# Shaping a helical minibinder against a Pedobacter DUF2938 protein

An arginine on one of the target's helices met side chains from both helices of a 63-residue minibinder. Around it lay more basic residues, along with loops bearing prolines and leucines. The target was a DUF2938 domain-containing protein from an unclassified Pedobacter. All structures and binding outcomes here were predicted, not measured.

Target sequence: MINPFVKTVVCSIAGTTMMTASSALMSLIGQDFREPERLRGLITRALPFIPKKARSLSAWAAHYAMGAVFSAVYVKLWEAKKLKPTATCGLTLGVASGLIGIAIWKATFAAHPLSPLMNYKRFYLQRIPAHIVFAIFATIAYQAMQKQEEGKNDIEKQGSIELS

Starting binder: PMSKEELRRALLALQEYEEELDDLVDEADEEGNEEREPELQERQPELIEEMEPLYEQYRQYDQ

The predicted pose of the binder on its target:
Amino acid sequence: MINPFVKTVVCSIAGTTMMTASSALMSLIGQDFREPERLRGLITRALPFIPKKARSLSAWAAHYAMGAVFSAVYVKLWEAKKLKPTATCGLTLGVASGLIGIAIWKATFAAHPLSPLMNYKRFYLQRIPAHIVFAIFATIAYQAMQKQEEGKNDIEKQGSIELS
Amino acid sequence: PMSKEELRRALLALQEYEEELDDLVDEADEEGNEEREPELQERQPELIEEMEPLYEQYRQYDQ
Repeated sequence: MINPFVKTVVCSIAGTTMMTASSALMSLIGQDFREPERLRGLITRALPFIPKKARSLSAWAAHYAMGAVFSAVYVKLWEAKKLKPTATCGLTLGVASGLIGIAIWKATFAAHPLSPLMNYKRFYLQRIPAHIVFAIFATIAYQAMQKQEEGKNDIEKQGSIELS
Repeated sequence: PMSKEELRRALLALQEYEEELDDLVDEADEEGNEEREPELQERQPELIEEMEPLYEQYRQYDQ
């Protein structure tokens, strides 16, 4: 059985990476709304005296850490069998996560003394499809790990029967 | 005293320069220009210091 912590990490990597790619695509028209770039900009304005590479690393670390938080919730719900890891559930989780993501970003910008001048309505609206992408790919990763577990169990079960 | 619109235009100009400065830092780093890259990096805190008083004035219009 795959450890739920490992499931969370794998789901986070898959979901966060694909969410960032989708945000990059949406950023081709207009302002750059990629999440790690917006985070790096906030860090730059808060801590400009540290090197750009350290600010970038911190922004990417924060981005994947938030992905891990969302994925931990998904994995907990899936492991407790309160939700099924299906495309319909992934869409629902994505919309819910997107709304929560908007709230988190609003709080972050409100707390920052030098928040950027940007089109906030469009930034927040893009968080919904971005988190739908996150949830879909997190679901795909979870399903792949489920299939791997089921395959292992079937092999072990068949080997046990053959030896008896 | 600057109007709200003048402050917004000044802040947008500084923000655009901030983005250009980030790109110039990356370019100097990729070229291995060990003199230019730190010179550009040192301009970033100076730019933030320039923005701060303008943001303070601008926020007063949003009260």

That arginine was the target's Arg45. The binder's first helix paired Glu18 with it and offered Asp22, Asp26 and Asp29 to target Arg40, Lys52 and Lys53, while the second helix lay against target Pro48 and Leu114. Each step mutated the parent, meaning the best design so far, and only improvements were carried forward.

## 1. Glutamine 44 to leucine

Relative to the parent, glutamine 44 to leucine made a better predicted binder. On the second helix, the glutamine had hydrogen-bonded to target Arg55. Leucine instead rested against target Thr44, and binder Pro45 gained contact with target Phe49. Nonpolar packing apparently outweighed the lost hydrogen bond, and this design became the parent.

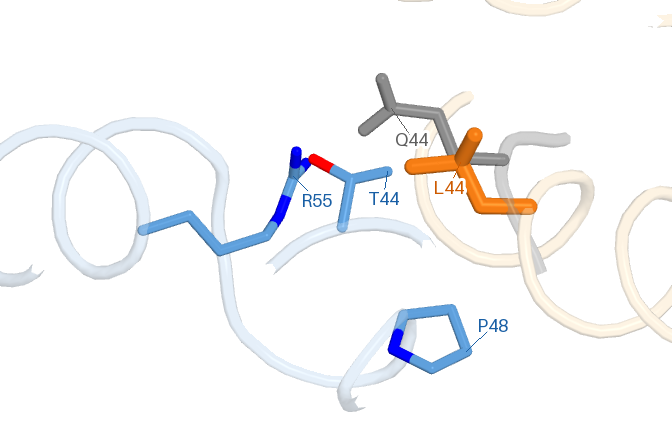
Glutamine 44 (gray) to leucine (orange), with target Thr44, Pro48 and Arg55 in blue. Only one of the repeated predictions is pictured each time, with dashes for its possible hydrogen bonds; the text goes by what most predictions agree on, which may be fewer bonds.

## 2. Glutamate 18 to tryptophan, glutamine 41 to arginine

Swapping glutamate 18 to tryptophan and glutamine 41 to arginine left a far weaker predicted binder. Binder Glu18 had formed a salt bridge with target Arg45, and binder Gln41 had touched target Pro51. The mutant could not be placed reliably. Losing an acid and adding a base both plausibly suited this basic site poorly.

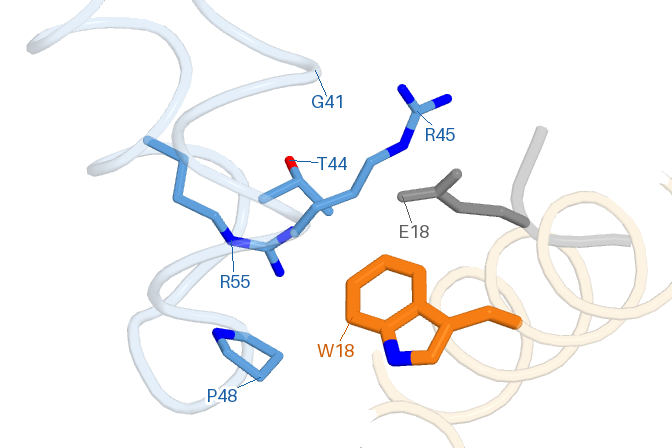
Glutamate 18 to tryptophan, with target Thr44, Arg45, Pro48 and Arg55.

## 3. Leucine 12 to phenylalanine

With leucine 12 to phenylalanine, predicted binding held about steady. The first-helix leucine had nestled against target Leu117, which the ring only grazed. A larger hydrophobe seemed to offer nothing extra, so leucine stayed.

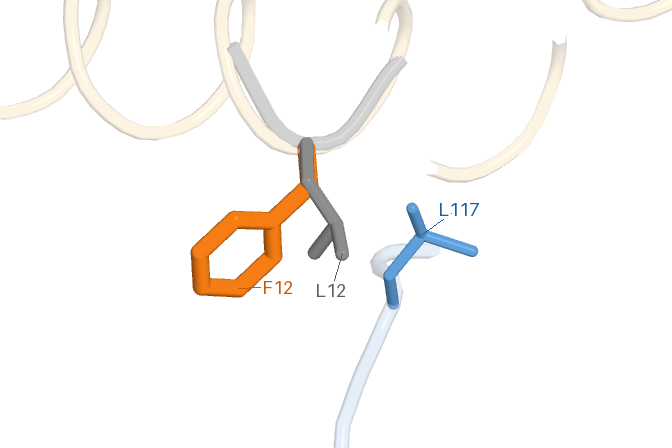
Leucine 12 to phenylalanine, with target Leu117.

## 4. Tyrosine 58 to phenylalanine, arginine 59 to lysine

When tyrosine 58 went to phenylalanine and arginine 59 to lysine, the design was expected to bind about equally well. Late in the second helix, Phe58 made fuller contact with target Leu117, while lysine preserved arginine's hydrogen bond to the backbone of target Pro113. Neither conservative mutation was kept.

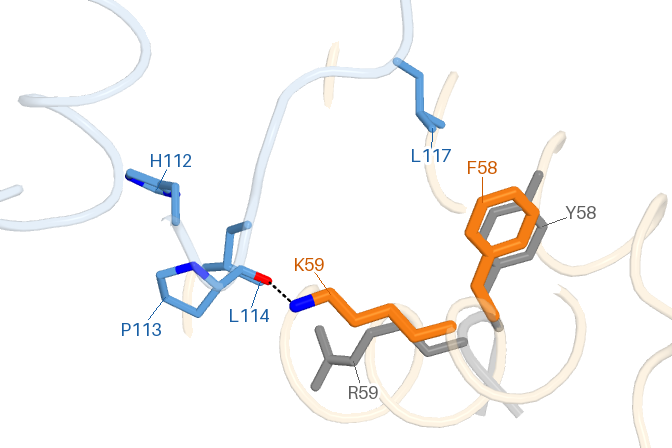
Tyrosine 58 to phenylalanine and arginine 59 to lysine, with target Pro113, Leu114 and Leu117.

## 5. Aspartate 22 to asparagine

Compared with the parent, aspartate 22 to asparagine made a poorer predicted binder. The first-helix aspartate had formed salt bridges with target Arg40 and Arg55, and held target Lys52 through packing and a backbone hydrogen bond. Asparagine merely brushed Arg40 and Lys52. Because the amide was similar in shape, charge was the likely missing ingredient.

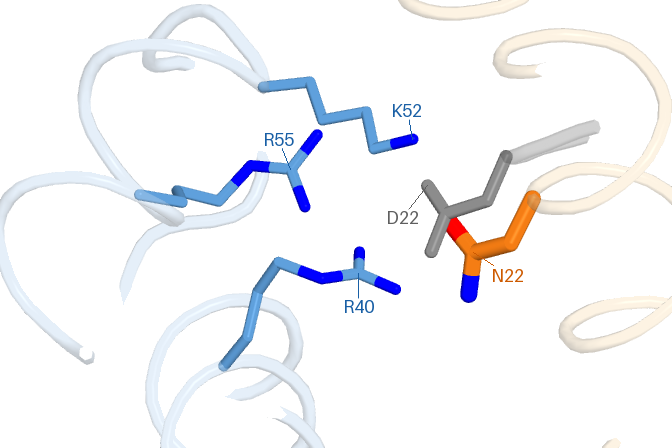
Aspartate 22 to asparagine, with target Arg40, Lys52 and Arg55.

## 6. Aspartate 22 to tryptophan

Swapping aspartate 22 to tryptophan gave a weaker modelled binder. The ring lay against target Arg40, Thr44 and Arg55, but apparently could not compensate for the salt bridges. Elsewhere, binder Met51 and Tyr55 let go of target Arg45 and gained contacts with target Leu114 and Pro113, respectively.

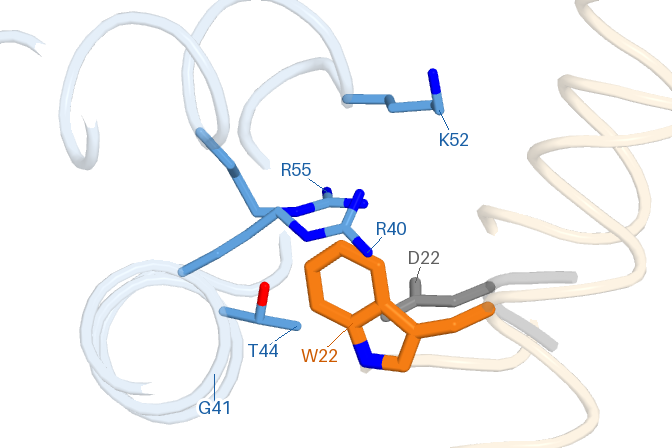
Aspartate 22 to tryptophan, with target Arg40, Thr44, Lys52 and Arg55.

## 7. Aspartate 22 to phenylalanine, leucine 44 to glutamine

With aspartate 22 to phenylalanine and leucine 44 to glutamine, predicted binding weakened sharply. Phenylalanine traded the salt bridges for packing against target Arg40 and Thr44, while the restored glutamine only skimmed target Thr44, Pro48 and Arg55. Earlier steps suggested that both mutations carried a cost.

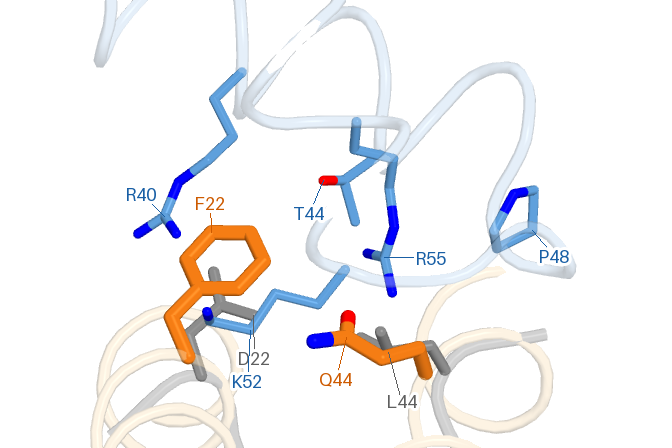
Aspartate 22 to phenylalanine and leucine 44 to glutamine, with target Arg40, Thr44 and Arg55.

## 8. Isoleucine 48 to arginine

When isoleucine 48 went to arginine, the design was expected to bind far worse. The second-helix isoleucine had sat against target Arg45 and Pro48, and no dependable arrangement emerged for the mutant. A long, positive side chain probably disrupted that packing and repelled the target's arginine.

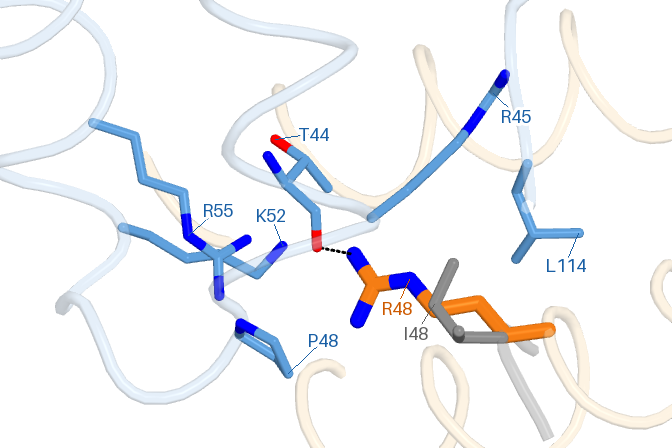
Isoleucine 48 to arginine, with target Thr44, Arg45, Pro48 and Leu114.

## 9. Aspartate 26 to isoleucine

Relative to the parent, aspartate 26 to isoleucine made a poorer predicted binder. This first-helix position still touched target Lys52 but lost its salt bridge, suggesting that contact alone could not replace charge pairing. Binder Gln41 gained hydrogen bonds to the target backbone, while binder Tyr55 lost its bond to target Arg45.

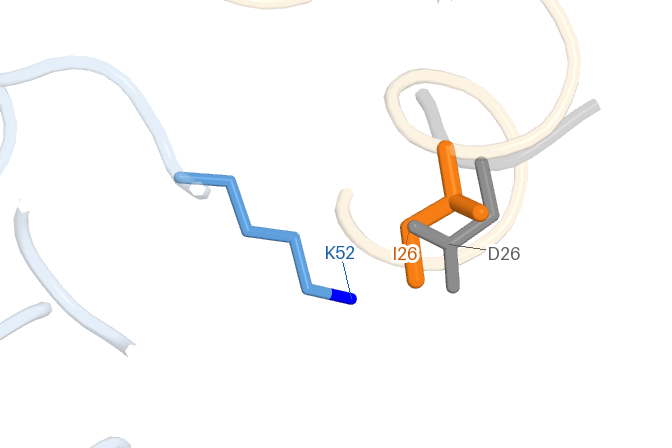
Aspartate 26 to isoleucine, with target Lys52.

## 10. Glutamate 18 to glutamine

Swapping glutamate 18 to glutamine produced a far weaker predicted binder. Glutamine touched target Thr44 and hydrogen-bonded to target Arg45, but the salt bridge was gone. Binder Met51 and Tyr55 also lost their interactions with that arginine. The acid may have held it in position for these neighbours.

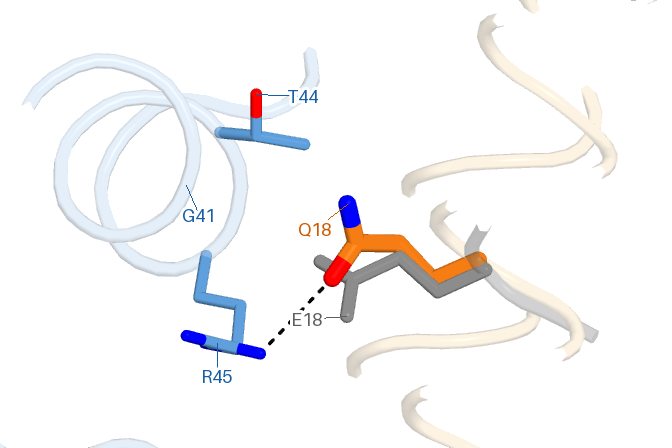
Glutamate 18 to glutamine, with target Gly41, Thr44 and Arg45.

## 11. Glutamine 15 to leucine, leucine 44 to valine

With glutamine 15 to leucine and leucine 44 to valine, computed binding fell steeply. The first-helix glutamine had hydrogen-bonded to target Arg45 and the backbone of target Leu117, which a leucine side chain could not do. The shorter valine may also have missed target Thr44. The mutant's placement was uncertain, and neither mutation could be singled out.

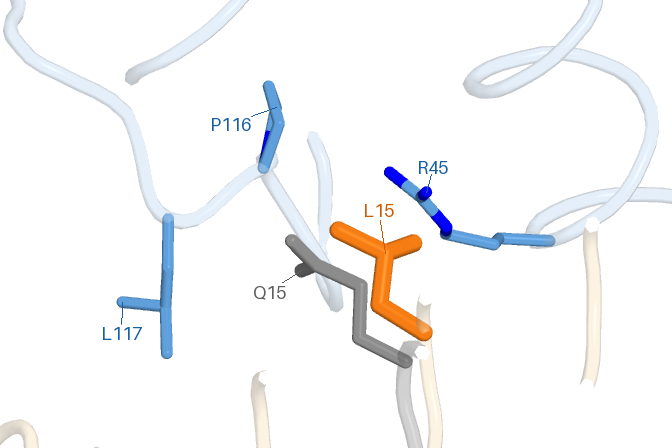
Glutamine 15 to leucine, with target Arg45, Pro116 and Leu117.

## 12. Glutamate 18 to arginine, aspartate 22 to glutamate

When glutamate 18 went to arginine and aspartate 22 to glutamate, the design was expected to bind far worse. No trustworthy complex emerged. Reversing the charge facing target Arg45 was a plausible cause, although lengthening the acid facing target Arg40 and Arg55 could also have mattered.

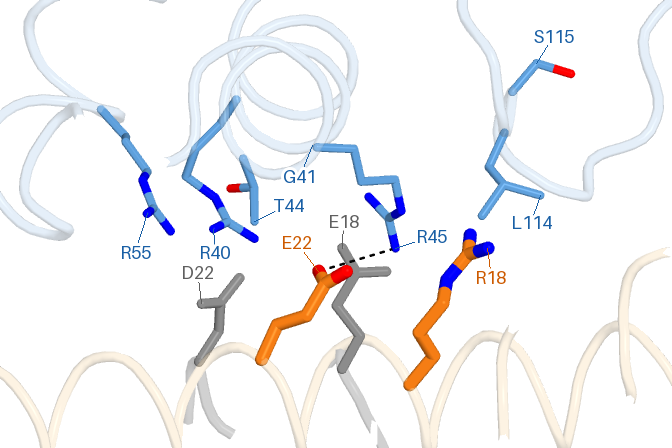
Glutamate 18 to arginine and aspartate 22 to glutamate, with target Arg40, Arg45 and Arg55.

## 13. Tyrosine 61 to valine

Compared with the parent, tyrosine 61 to valine made a better predicted binder. Near the end of the second helix, neither side chain touched the target consistently, and binder Pro45 lost contact with target Phe49. The contacts did not explain the gain. Valine was carried forward.

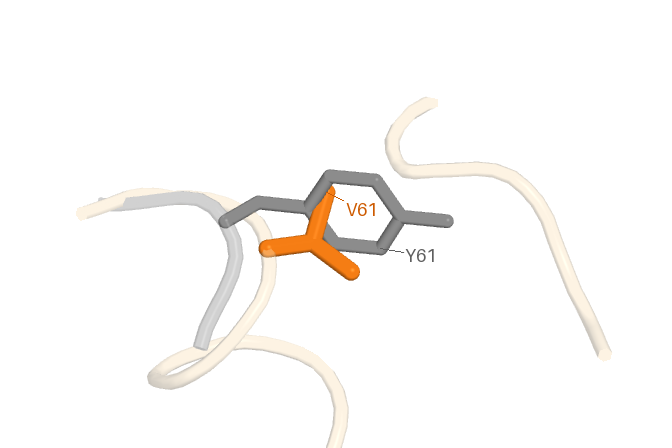
Tyrosine 61 to valine, with no target residue near enough to show.

## 14. Glutamine 41 to asparagine, glutamate 52 to leucine

Swapping glutamine 41 to asparagine and glutamate 52 to leucine yielded a stronger predicted binder. Both lay on the second helix. Asparagine gave up this parent's hydrogen bond to target Arg55 and made only glancing contacts. Leucine kept the contact with target Leu114, plausibly as a better nonpolar match.

Elsewhere, binder Glu37 engaged target Pro51 and the backbone of target Lys52, and binder Leu44 reached target Pro48, while binder Tyr55 and Arg59 lost hydrogen bonds. Neither mutation could take sole credit, and both entered the parent.

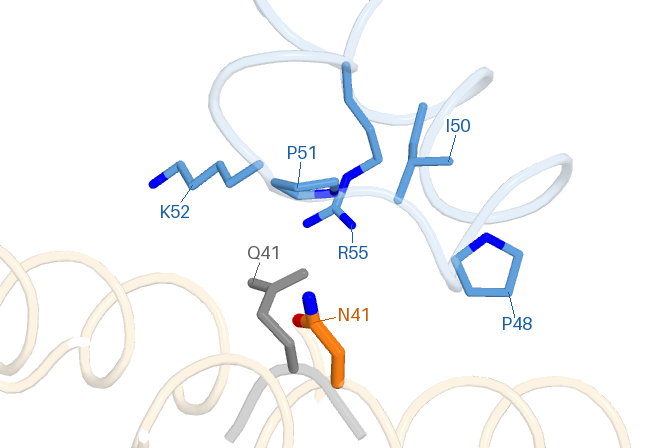
Glutamine 41 to asparagine, with target Pro48, Ile50, Pro51 and Arg55.

## 15. Methionine 51 to glutamate

With methionine 51 to glutamate, predicted binding weakened greatly. This second-helix position still met target Leu114, but binder Leu12 and Gln15 lost their packing against target Leu117, and Gln15 lost its hydrogen bond to target Arg45 while shifting toward target Ser115 and Pro116. Placing a charge against a hydrophobic loop was probably costly.

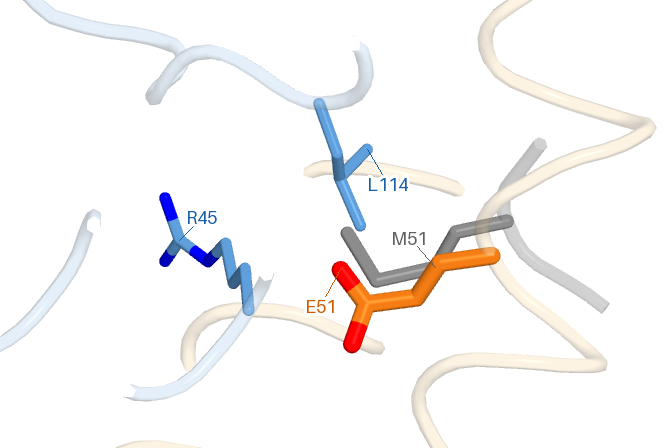
Methionine 51 to glutamate, with target Arg45 and Leu114.

## 16. Glutamate 39 to tyrosine

When glutamate 39 went to tyrosine, the design was expected to bind worse. Neither residue made lasting target contact from this second-helix position. Nearby, binder Glu37 released target Pro51 and Lys52, while binder Asn41 gained hydrogen bonds to the target backbone. The effect was presumably indirect, and glutamate stayed.

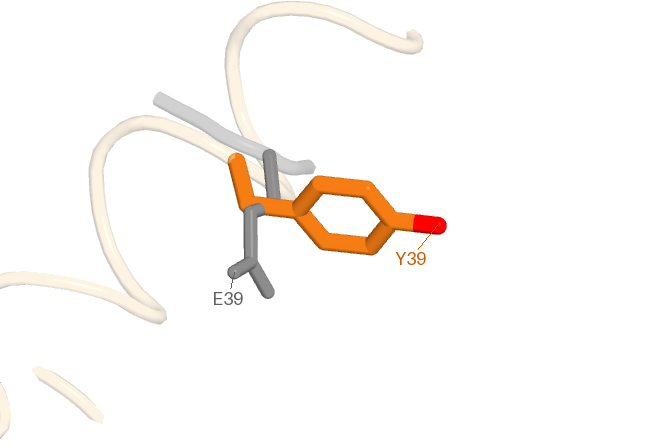
Glutamate 39 to tyrosine, with no target residue near enough to show.

## What the target wanted

The best design combined glutamine 41 to asparagine, glutamine 44 to leucine, glutamate 52 to leucine and tyrosine 61 to valine. It was predicted to bind far better than the start, with a confidently modelled interface.

Final binder: PMSKEELRRALLALQEYEEELDDLVDEADEEGNEEREPELNERLPELIEEMLPLYEQYRQVDQ

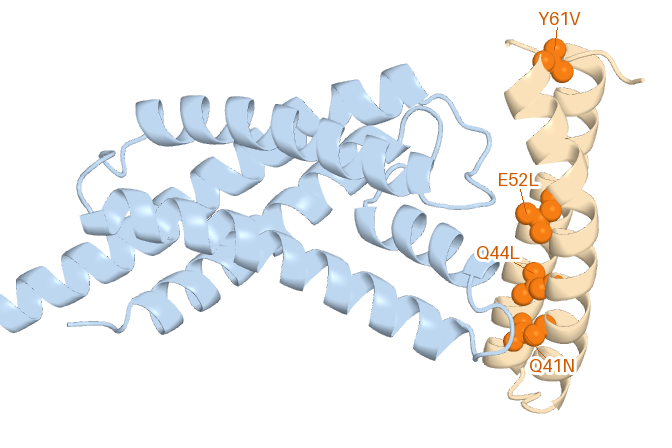
The final complex, with the target pale blue, the binder pale orange and mutated side chains as orange spheres.

On the binder's first helix, the predictions favored acids: Glu18 facing target Arg45, Asp22 facing target Arg40, and Asp26 facing target Lys52. Binder Gln15 supplied hydrogen bonds, although it was never mutated alone, and position 12 accepted leucine or phenylalanine.

On the second helix, they favored nonpolar side chains: Leu44 and Ile48 against the target's Thr44, Arg45 and Pro48 patch, and Met51, possibly helped by Leu52, against target Leu114. They argued against neutralizing the key acids, trading their salt bridges for hydrophobic bulk, or placing arginine at binder position 48 or glutamate at 51. Even at this basic site, an acid appeared to need a positive partner within reach.